# Designing a minibinder against a VOC family protein

The target was a VOC family protein from Enterobacterales.

Target sequence: MPGIIHHVSITCTDIAASQSFYQLLGFIPSKIYEDNQCIIVLLKGKNSCVELFNFKLVAIGKFEAKKLESIGLTHIGIKTDDLAITNGILTNAGYQCNEYQEARMGGFRYFFTSDPDGNLVEIIEEK

Starting binder sequence: GKMTLEELKAKLIKEAKENKMNKSERMVMISKNFLKVAEDNGLSEAERTVVFNAVVKAVEGAM

This is the structural model for those sequences.
Amino acid sequence: MPGIIHHVSITCTDIAASQSFYQLLGFIPSKIYEDNQCIIVLLKGKNSCVELFNFKLVAIGKFEAKKLESIGLTHIGIKTDDLAITNGILTNAGYQCNEYQEARMGGFRYFFTSDPDGNLVEIIEEK
Amino acid sequence: GKMTLEELKAKLIKEAKENKMNKSERMVMISKNFLKVAEDNGLSEAERTVVFNAVVKAVEGAM
């Protein structure tokens, strides 16, 4: 049976800022946990989730954005039904969006944006 | 009985203002109350999206 990605998990500096970003992409709260050390919010999209962690009393280290050439996890791909509509939603909310590109492999168009912590997010429209 | 969407919005706006919540506190409070209402009323995924977005818009617009 083919595997399905259930979620990606992101530790964020400001959980409200991260929720606001991913909620524009259709990920809304489905579970929430909180104690004196952390908040965890599971945001559910159509077929997958974005899980947000915030640690309340831990000093936040510097985040350095990954390049595509960097070894490790590089970006999150999020599918949209309409690239232009999603671009407009993001830019109207004040997020910077890169120019549209054609996939080197063919079959989809995309652009990159960044979440509030600088994680690379690829917005994808399949043909 | 069931709470209407307008009653939920009003309740959460009041709570945010009375407790002088910042944006992060409001988003957590909205999320917790939304999930309870969605579960108690058996909201579908489509209904949850509509209700959640409406509540966030109402609360933030009142601040």
């Amino acid at each position: 049976m083919p595997g399905i990605i259930h979620h990606v998990s992101i530790t964020c500096t400001d959980i409200a800022a991260s929720q606001s970003f991913y909620q524009l992409l259709g990920f809304i709260p489905s579970k929430i946990y909180e104690d004196n050390q952390c908040i965890i919010v599971l945001l559910k999209g159509k077929n997958s989730c974005v899980e947000l962690f915030n640690f309340k009393l831990v000093a936040i280290g510097k985040f350095e954005a990954k390049k595509l050439e960097s070894i490790g996890l590089t970006h999150i791909g999020i599918k949209t039904d309409d690239l232009a509509i999603t671009n407009g939603i993001l830019t109207n909310a004040g997020y910077q969006c890169n120019e549209y590109q054609e996939a080197r492999m063919g079959g989809f168009r995309y652009f990159f944006t960044s979440d509030p912590d600088g994680n690379l997010v690829e917005i994808i429209e399949e043909k | 009985g069931k709470m209407t969407l307008e009653e939920l919005k009003a309740k959460l706006i009041k709570e945010a203002k009375e407790n002088k919540m910042n944006k992060s506190e409001r988003m957590v409070m909205i999320s917790k109350n939304f999930l309870k209402v969605a579960e108690d009323n058996g909201l579908s995924e489509a209904e949850r999206t509509v209700v959640f977005n409406a509540v966030v818009k109402a609360v933030e617009g009142a601040m």

All structures and mutational effects came from computation, and none was measured experimentally.

## Helix 2 and the target strands

Round 1 introduced V28I + K32R + E45P into the binder, and predicted binding was far weaker. Lys32 had formed a salt bridge with target Glu34, while Val28 and Glu45 only grazed the target. The variant could not be placed reliably. Proline may have disrupted helix 3, but no single mutation could be blamed.

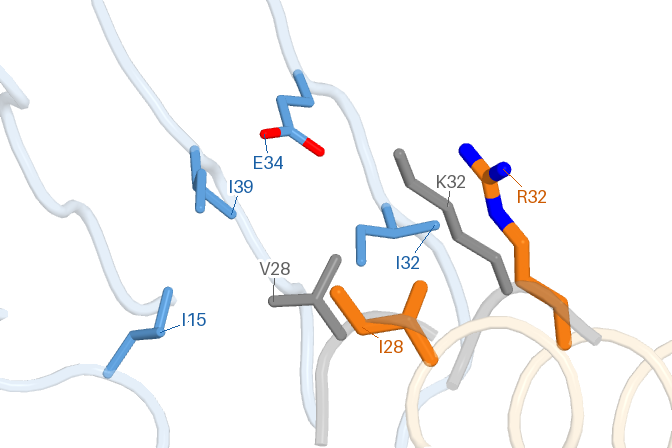
K32R and V28I overlaid on the earlier pose, with old side chains gray, new ones orange, and target Ile15, Ile32, Glu34 and Ile39 blue. In every panel, a dashed line is a polar contact in that particular model; the discussion ignores those that don't recur across predictions.

In round 2, V28L left predicted binding essentially unchanged. The longer leucine rested against target Ile39, and binder Glu45 gained a salt bridge to target Lys44. These contacts brought no evident benefit, and the starting design remained the running best.

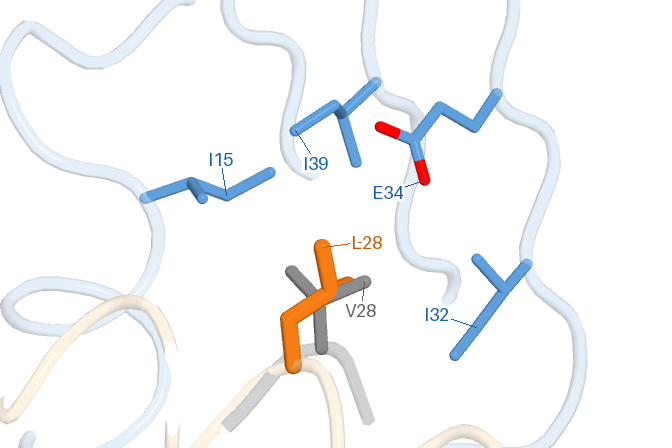
V28L beside target Ile15, Ile32, Glu34 and Ile39.

Round 3 combined L35F + E45L + R48N, with a strongly negative predicted effect. Leu35 had lain along the target strand from Pro29 to Ile32, whereas Glu45 and Arg48 were peripheral. A phenyl ring may have been too bulky for that site, although no dependable complex emerged to show it.

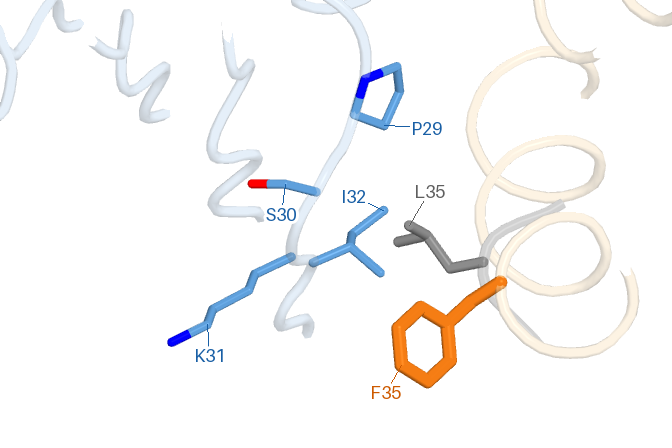
L35F overlaid on the earlier pose, with target Pro29 to Ile32.

Round 4, K32Q + L35M + E45D, was predicted to weaken binding. Neutral glutamine could not preserve the salt bridge to target Glu34, and methionine replaced Leu35 with a more flexible chain. Either could have mattered, but the binder's position was uncertain.

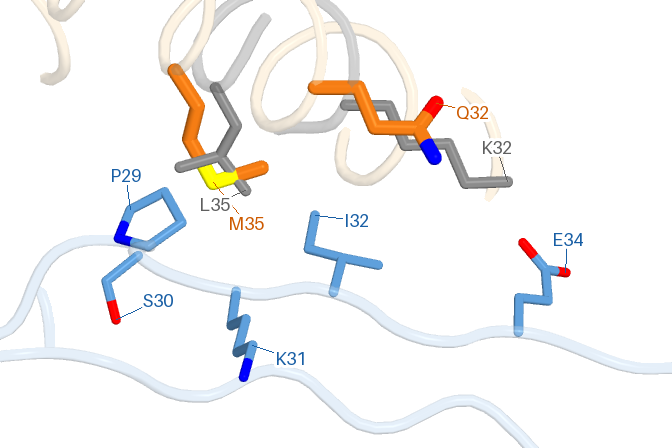
L35M and K32Q with target Pro29 to Ile32 and Glu34.

With S31T in round 5, predicted binding improved. Threonine kept serine's hydrogen bond to target Gln19 and its contact with Pro29, and also reached target Ile32. Its extra methyl group probably added hydrophobic packing without sacrificing the hydroxyl. On helix 3, Glu45, Thr49 and Asn53 gained contacts with target Lys44, Ile28 and Gln23, respectively. This variant became the running best.

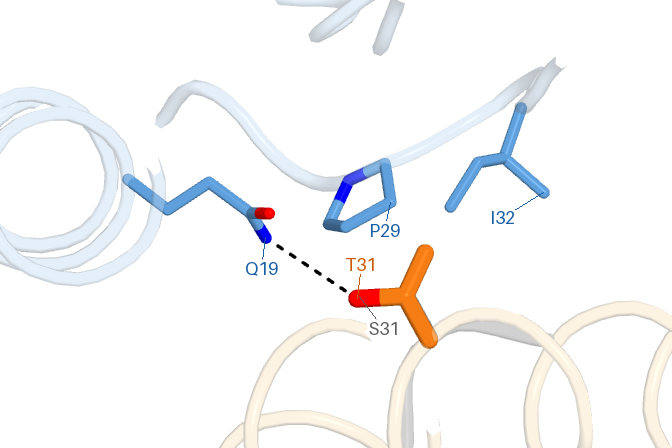
S31T among target Gln19, Pro29 and Ile32.

## Residues facing the target helix

Round 6 tested F52W + N53Y, and predicted binding was greatly reduced. Phe52 had sat against target Gln23, Ile28 and Pro29, and Asn53 had hydrogen-bonded to that same glutamine. Enlarging both neighbors may have crowded the site, but the model gave no trustworthy arrangement.

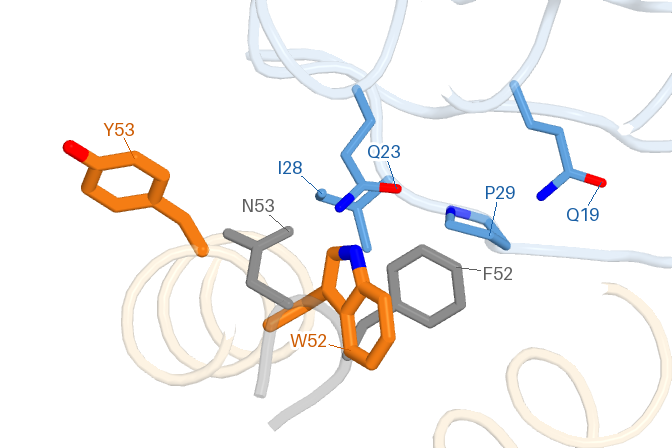
F52W and N53Y overlaid on the earlier pose, with target Gln19, Gln23, Ile28 and Pro29.

Round 7 tested N19G + F52W, and predicted binding was stronger. Trp52 still covered target Ile28 and Pro29 and now hydrogen-bonded to target Gln23, which a phenylalanine side chain cannot do. The helix 3 contacts gained in round 5 disappeared, and binder position 19 had no lasting contact before or after. The indole was a plausible source of the gain, though not an isolated one, and its acceptance cast suspicion on Tyr53 in round 6. Both mutations were kept.

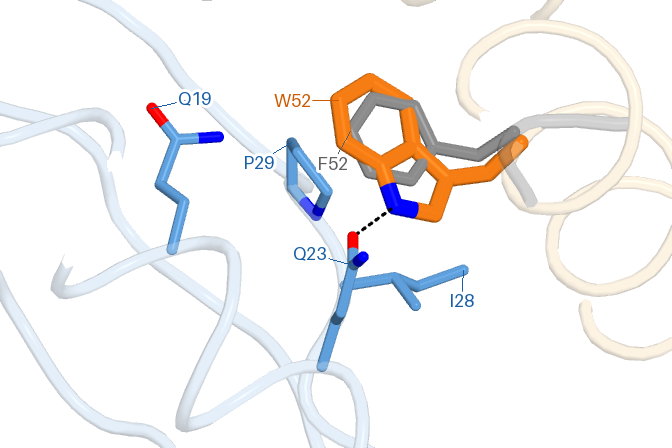
F52W with target Gln19, Gln23, Ile28 and Pro29.

The predicted effect of M27H + E45F in round 8 was strongly negative. Met27 had leaned on target Ala16 and Gln19, while Glu45 lay at the margin. A shorter, more polar histidine may have fitted the target helix poorly, but without a reliable complex the two mutations could not be weighed.

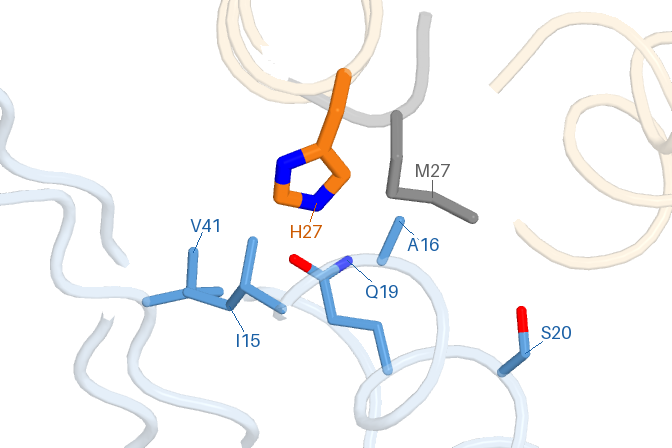
M27H near target Ile15, Ala16, Gln19 and Ser20.

## Along the length of helix 2

Round 9, A10E + L35V + V55L, was predicted to strengthen binding. Val35 touched the same target stretch as leucine had, Pro29 to Ile32, and binder positions 10 and 55 had no persistent target contact in either form. The contacts therefore did not explain the gain. All three mutations entered the running best.

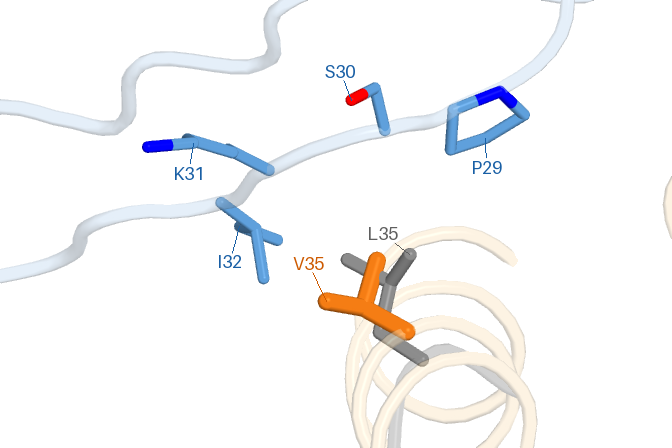
L35V against target Pro29, Ser30, Lys31 and Ile32.

After K23R + T31Y + K32M in round 10, predicted binding was much weaker. Lys23 had only brushed the target, but Thr31 had hydrogen-bonded to target Gln19 and Lys32 had paired with target Glu34. No clear binding mode remained. Tyrosine's bulk and the loss of lysine's charge were both plausible causes.

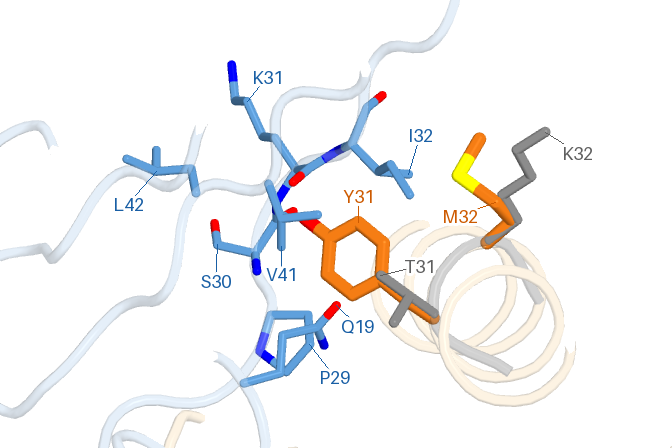
T31Y and K32M overlaid on the earlier pose, near target Gln19 and Pro29 to Ile32.

Round 11 made S24N + E39D, and the predicted effect was neutral. Where serine had made glancing contact, Asn24 hydrogen-bonded to target Asp14 and the backbone of Ile15 and Ala16. Asp39 lost a faint contact with target Ser30. The new bonds may only have repaid the cost of displacing water, and neither mutation was kept.

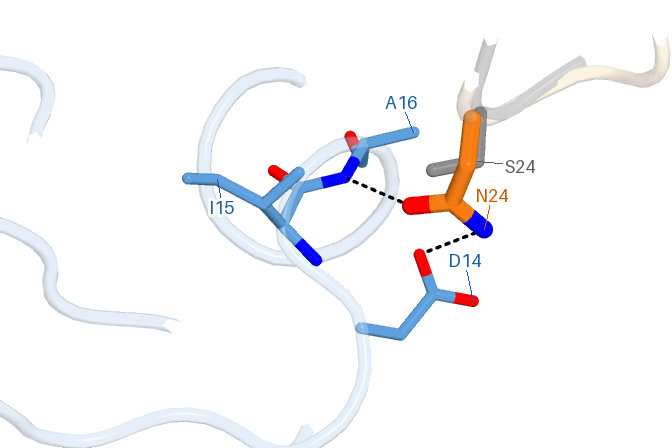
S24N beside target Asp14, Ile15 and Ala16.

In round 12, F34I sharply reduced predicted binding. Phe34 had rested on target Pro29, with which isoleucine made no stable contact. Binder Trp52 also lost its hydrogen bond to target Gln23 and its packing against Ile28, and new contacts from binder Glu45 and Arg48 did not compensate. Aromatic rings stack well on proline, and this one may also have held Trp52 in place.

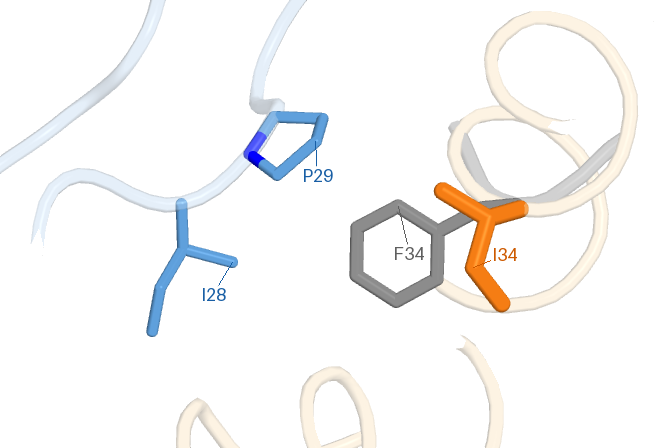
F34I with target Ile28 and Pro29.

Predicted binding stayed about the same with E39F in round 13. Glutamate had skimmed target Ser30, and phenylalanine found no steady partner, so the added hydrophobic surface apparently went unused. The running best retained Glu39.

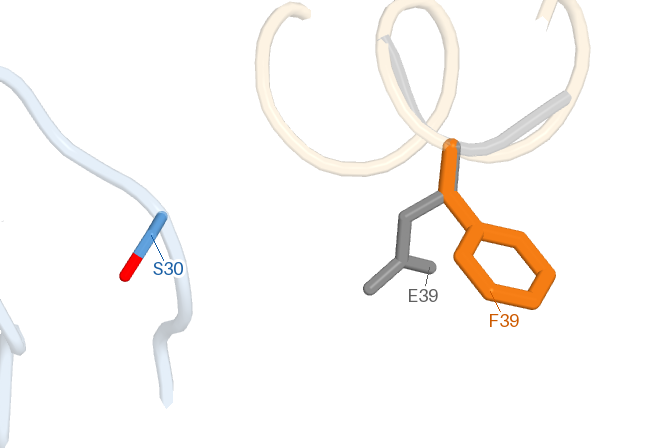
E39F near target Ser30.

## The surface around target Pro29

Round 14, W52Y, was predicted to weaken binding. Tyrosine kept the hydrogen bond to target Gln23 and the packing against Ile28 and Pro29, and even added a bond to target Gln19. The contacts alone did not account for the loss, although tryptophan's broader ring may have covered the patch better.

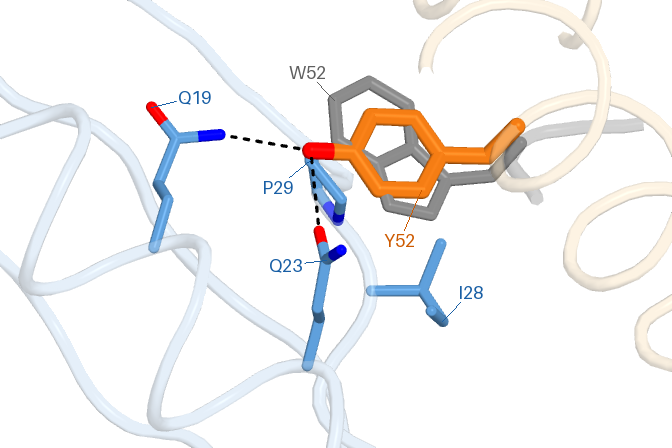
W52Y with target Gln19, Gln23, Ile28 and Pro29.

For F34I + R48I + V56S in round 15, predicted binding was far weaker. Arg48 and Val56 had only light contact with target Ile28 and Gln23, respectively, and the variant had no well-defined placement. F34I, already damaging alone, could have been enough to explain the result.

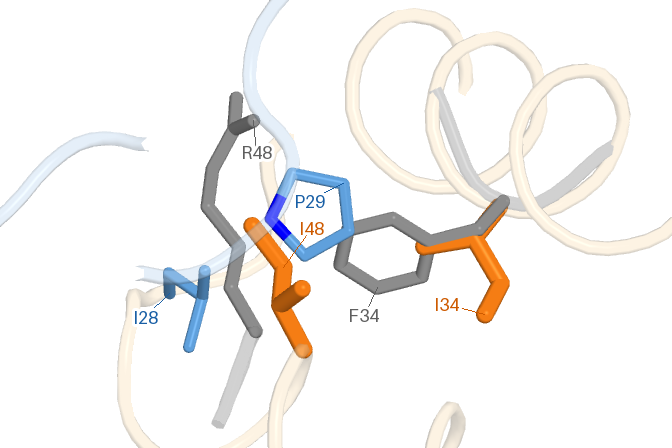
R48I and F34I beside target Ile28 and Pro29.

Round 16 paired F34S + W52Y, with a large negative predicted effect. Small, polar Ser34 lost the contact with target Pro29. Tyr52 hydrogen-bonded to target Gln19 and Gln23 but no longer lay against Ile28. Extra polar bonding seemed a poor substitute for covering this hydrophobic patch.

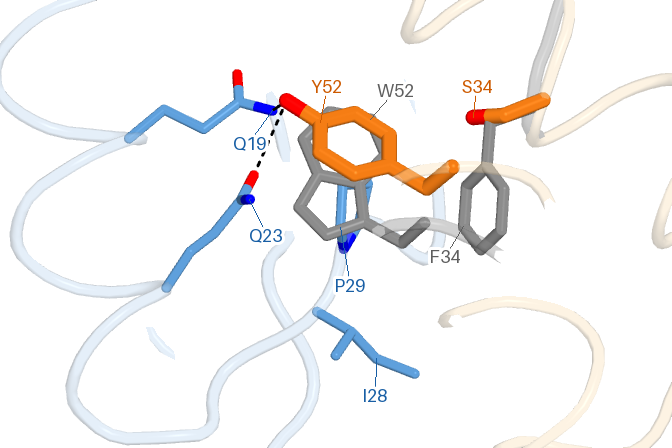
W52Y and F34S with target Gln19, Gln23, Ile28 and Pro29.

E39L, in round 17, made no appreciable difference to predicted binding and was not retained. Like phenylalanine, leucine gave up the slight contact with target Ser30 and formed no other, suggesting that binder position 39 lay outside the working interface.

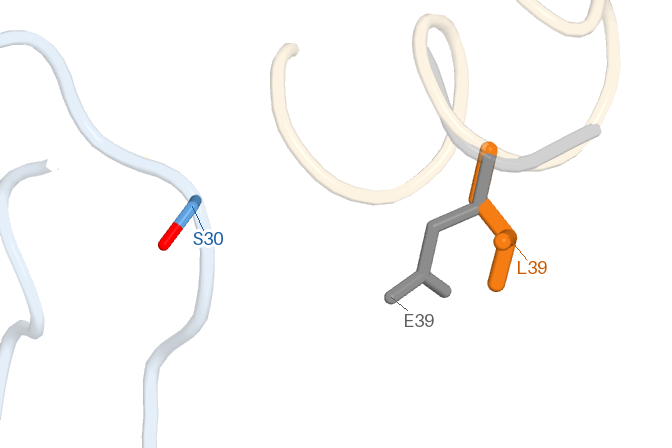
E39L near target Ser30.

Round 18 introduced V28F + F34L + V35I, and predicted binding fell steeply. The mutations removed the aromatic ring from target Pro29, enlarged the residue lying along the target strand, and added bulk at peripheral position 28. The resulting complex was too uncertain to interpret, though earlier rounds made the loss of Phe34 a likely contributor.

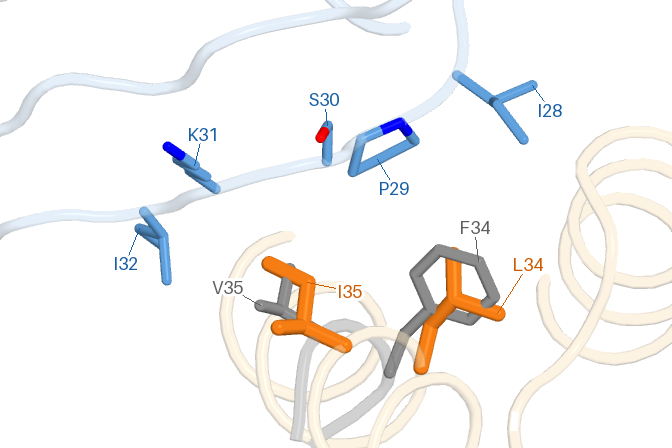
V35I and F34L along target Ile28 to Ile32.

In round 19, V28L + V35L + W52F was predicted to weaken binding greatly. Leu28 reached target Ile39 and Leu35 kept the strand contacts, but Phe52 lost the hydrogen bond to target Gln23 and the contact with Ile28. Binder Thr31 and Lys32 also lost packing against target Ile32 and Glu34, respectively. Since V28L had been neutral alone, the reversions at 35 and 52 were the likelier causes, though their shares could not be separated.

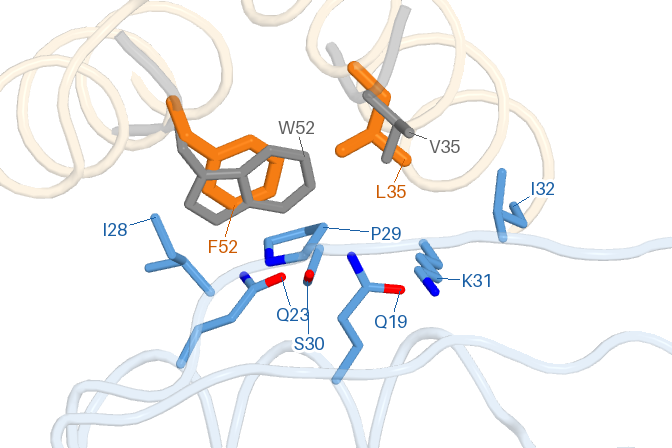
V35L and W52F with target Gln19, Gln23 and Ile28 to Ile32.

## The whole interface

The best design overall came from round 9 and carried A10E + N19G + S31T + L35V + F52W + V55L. Its predicted binding was far stronger than that of the starting design, and its interface was modelled with confidence.

Final binder sequence: GKMTLEELKEKLIKEAKEGKMNKSERMVMITKNFVKVAEDNGLSEAERTVVWNALVKAVEGAM

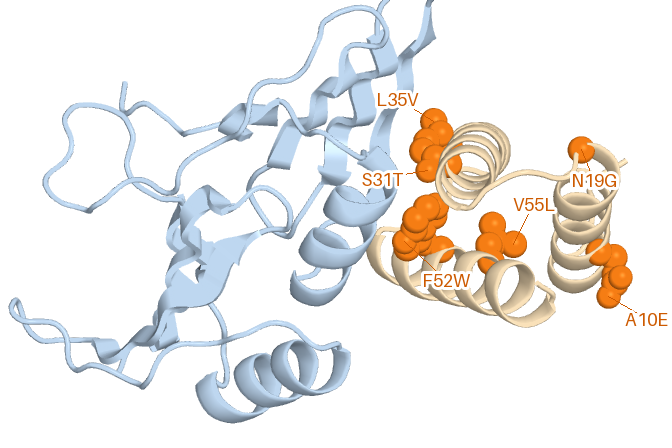
The final complex, with the target pale blue, the binder pale orange, and side chains that differ from the start as orange spheres.

The predictions favored a binder that covered the target strand from Ile28 to Ile32 and made polar contacts around it. On binder helix 2, this meant a flexible, nonpolar Met27 against target Ala16 and Gln19, and a small Thr31 that both bonded to target Gln19 and packed against the strand. It also meant a positive Lys32 opposite target Glu34, an aromatic Phe34 on target Pro29, and a compact, hydrophobic Val35 along the strand. On helix 3, Trp52 supplied a broad ring for target Ile28 and Pro29 and a hydrogen bond to target Gln23. Single mutations supported the choices at 31, 34 and 52, while those at 27, 32 and 35 rested on contacts and combined changes.

The predictions disfavored removing the ring at binder position 34 or replacing Trp52, as well as combinations that put bulky residues at 31 or 35, neutralized Lys32 or replaced Met27. Extra contacts from positions 24 and 28, and hydrophobic residues at 39, offered no predicted gain.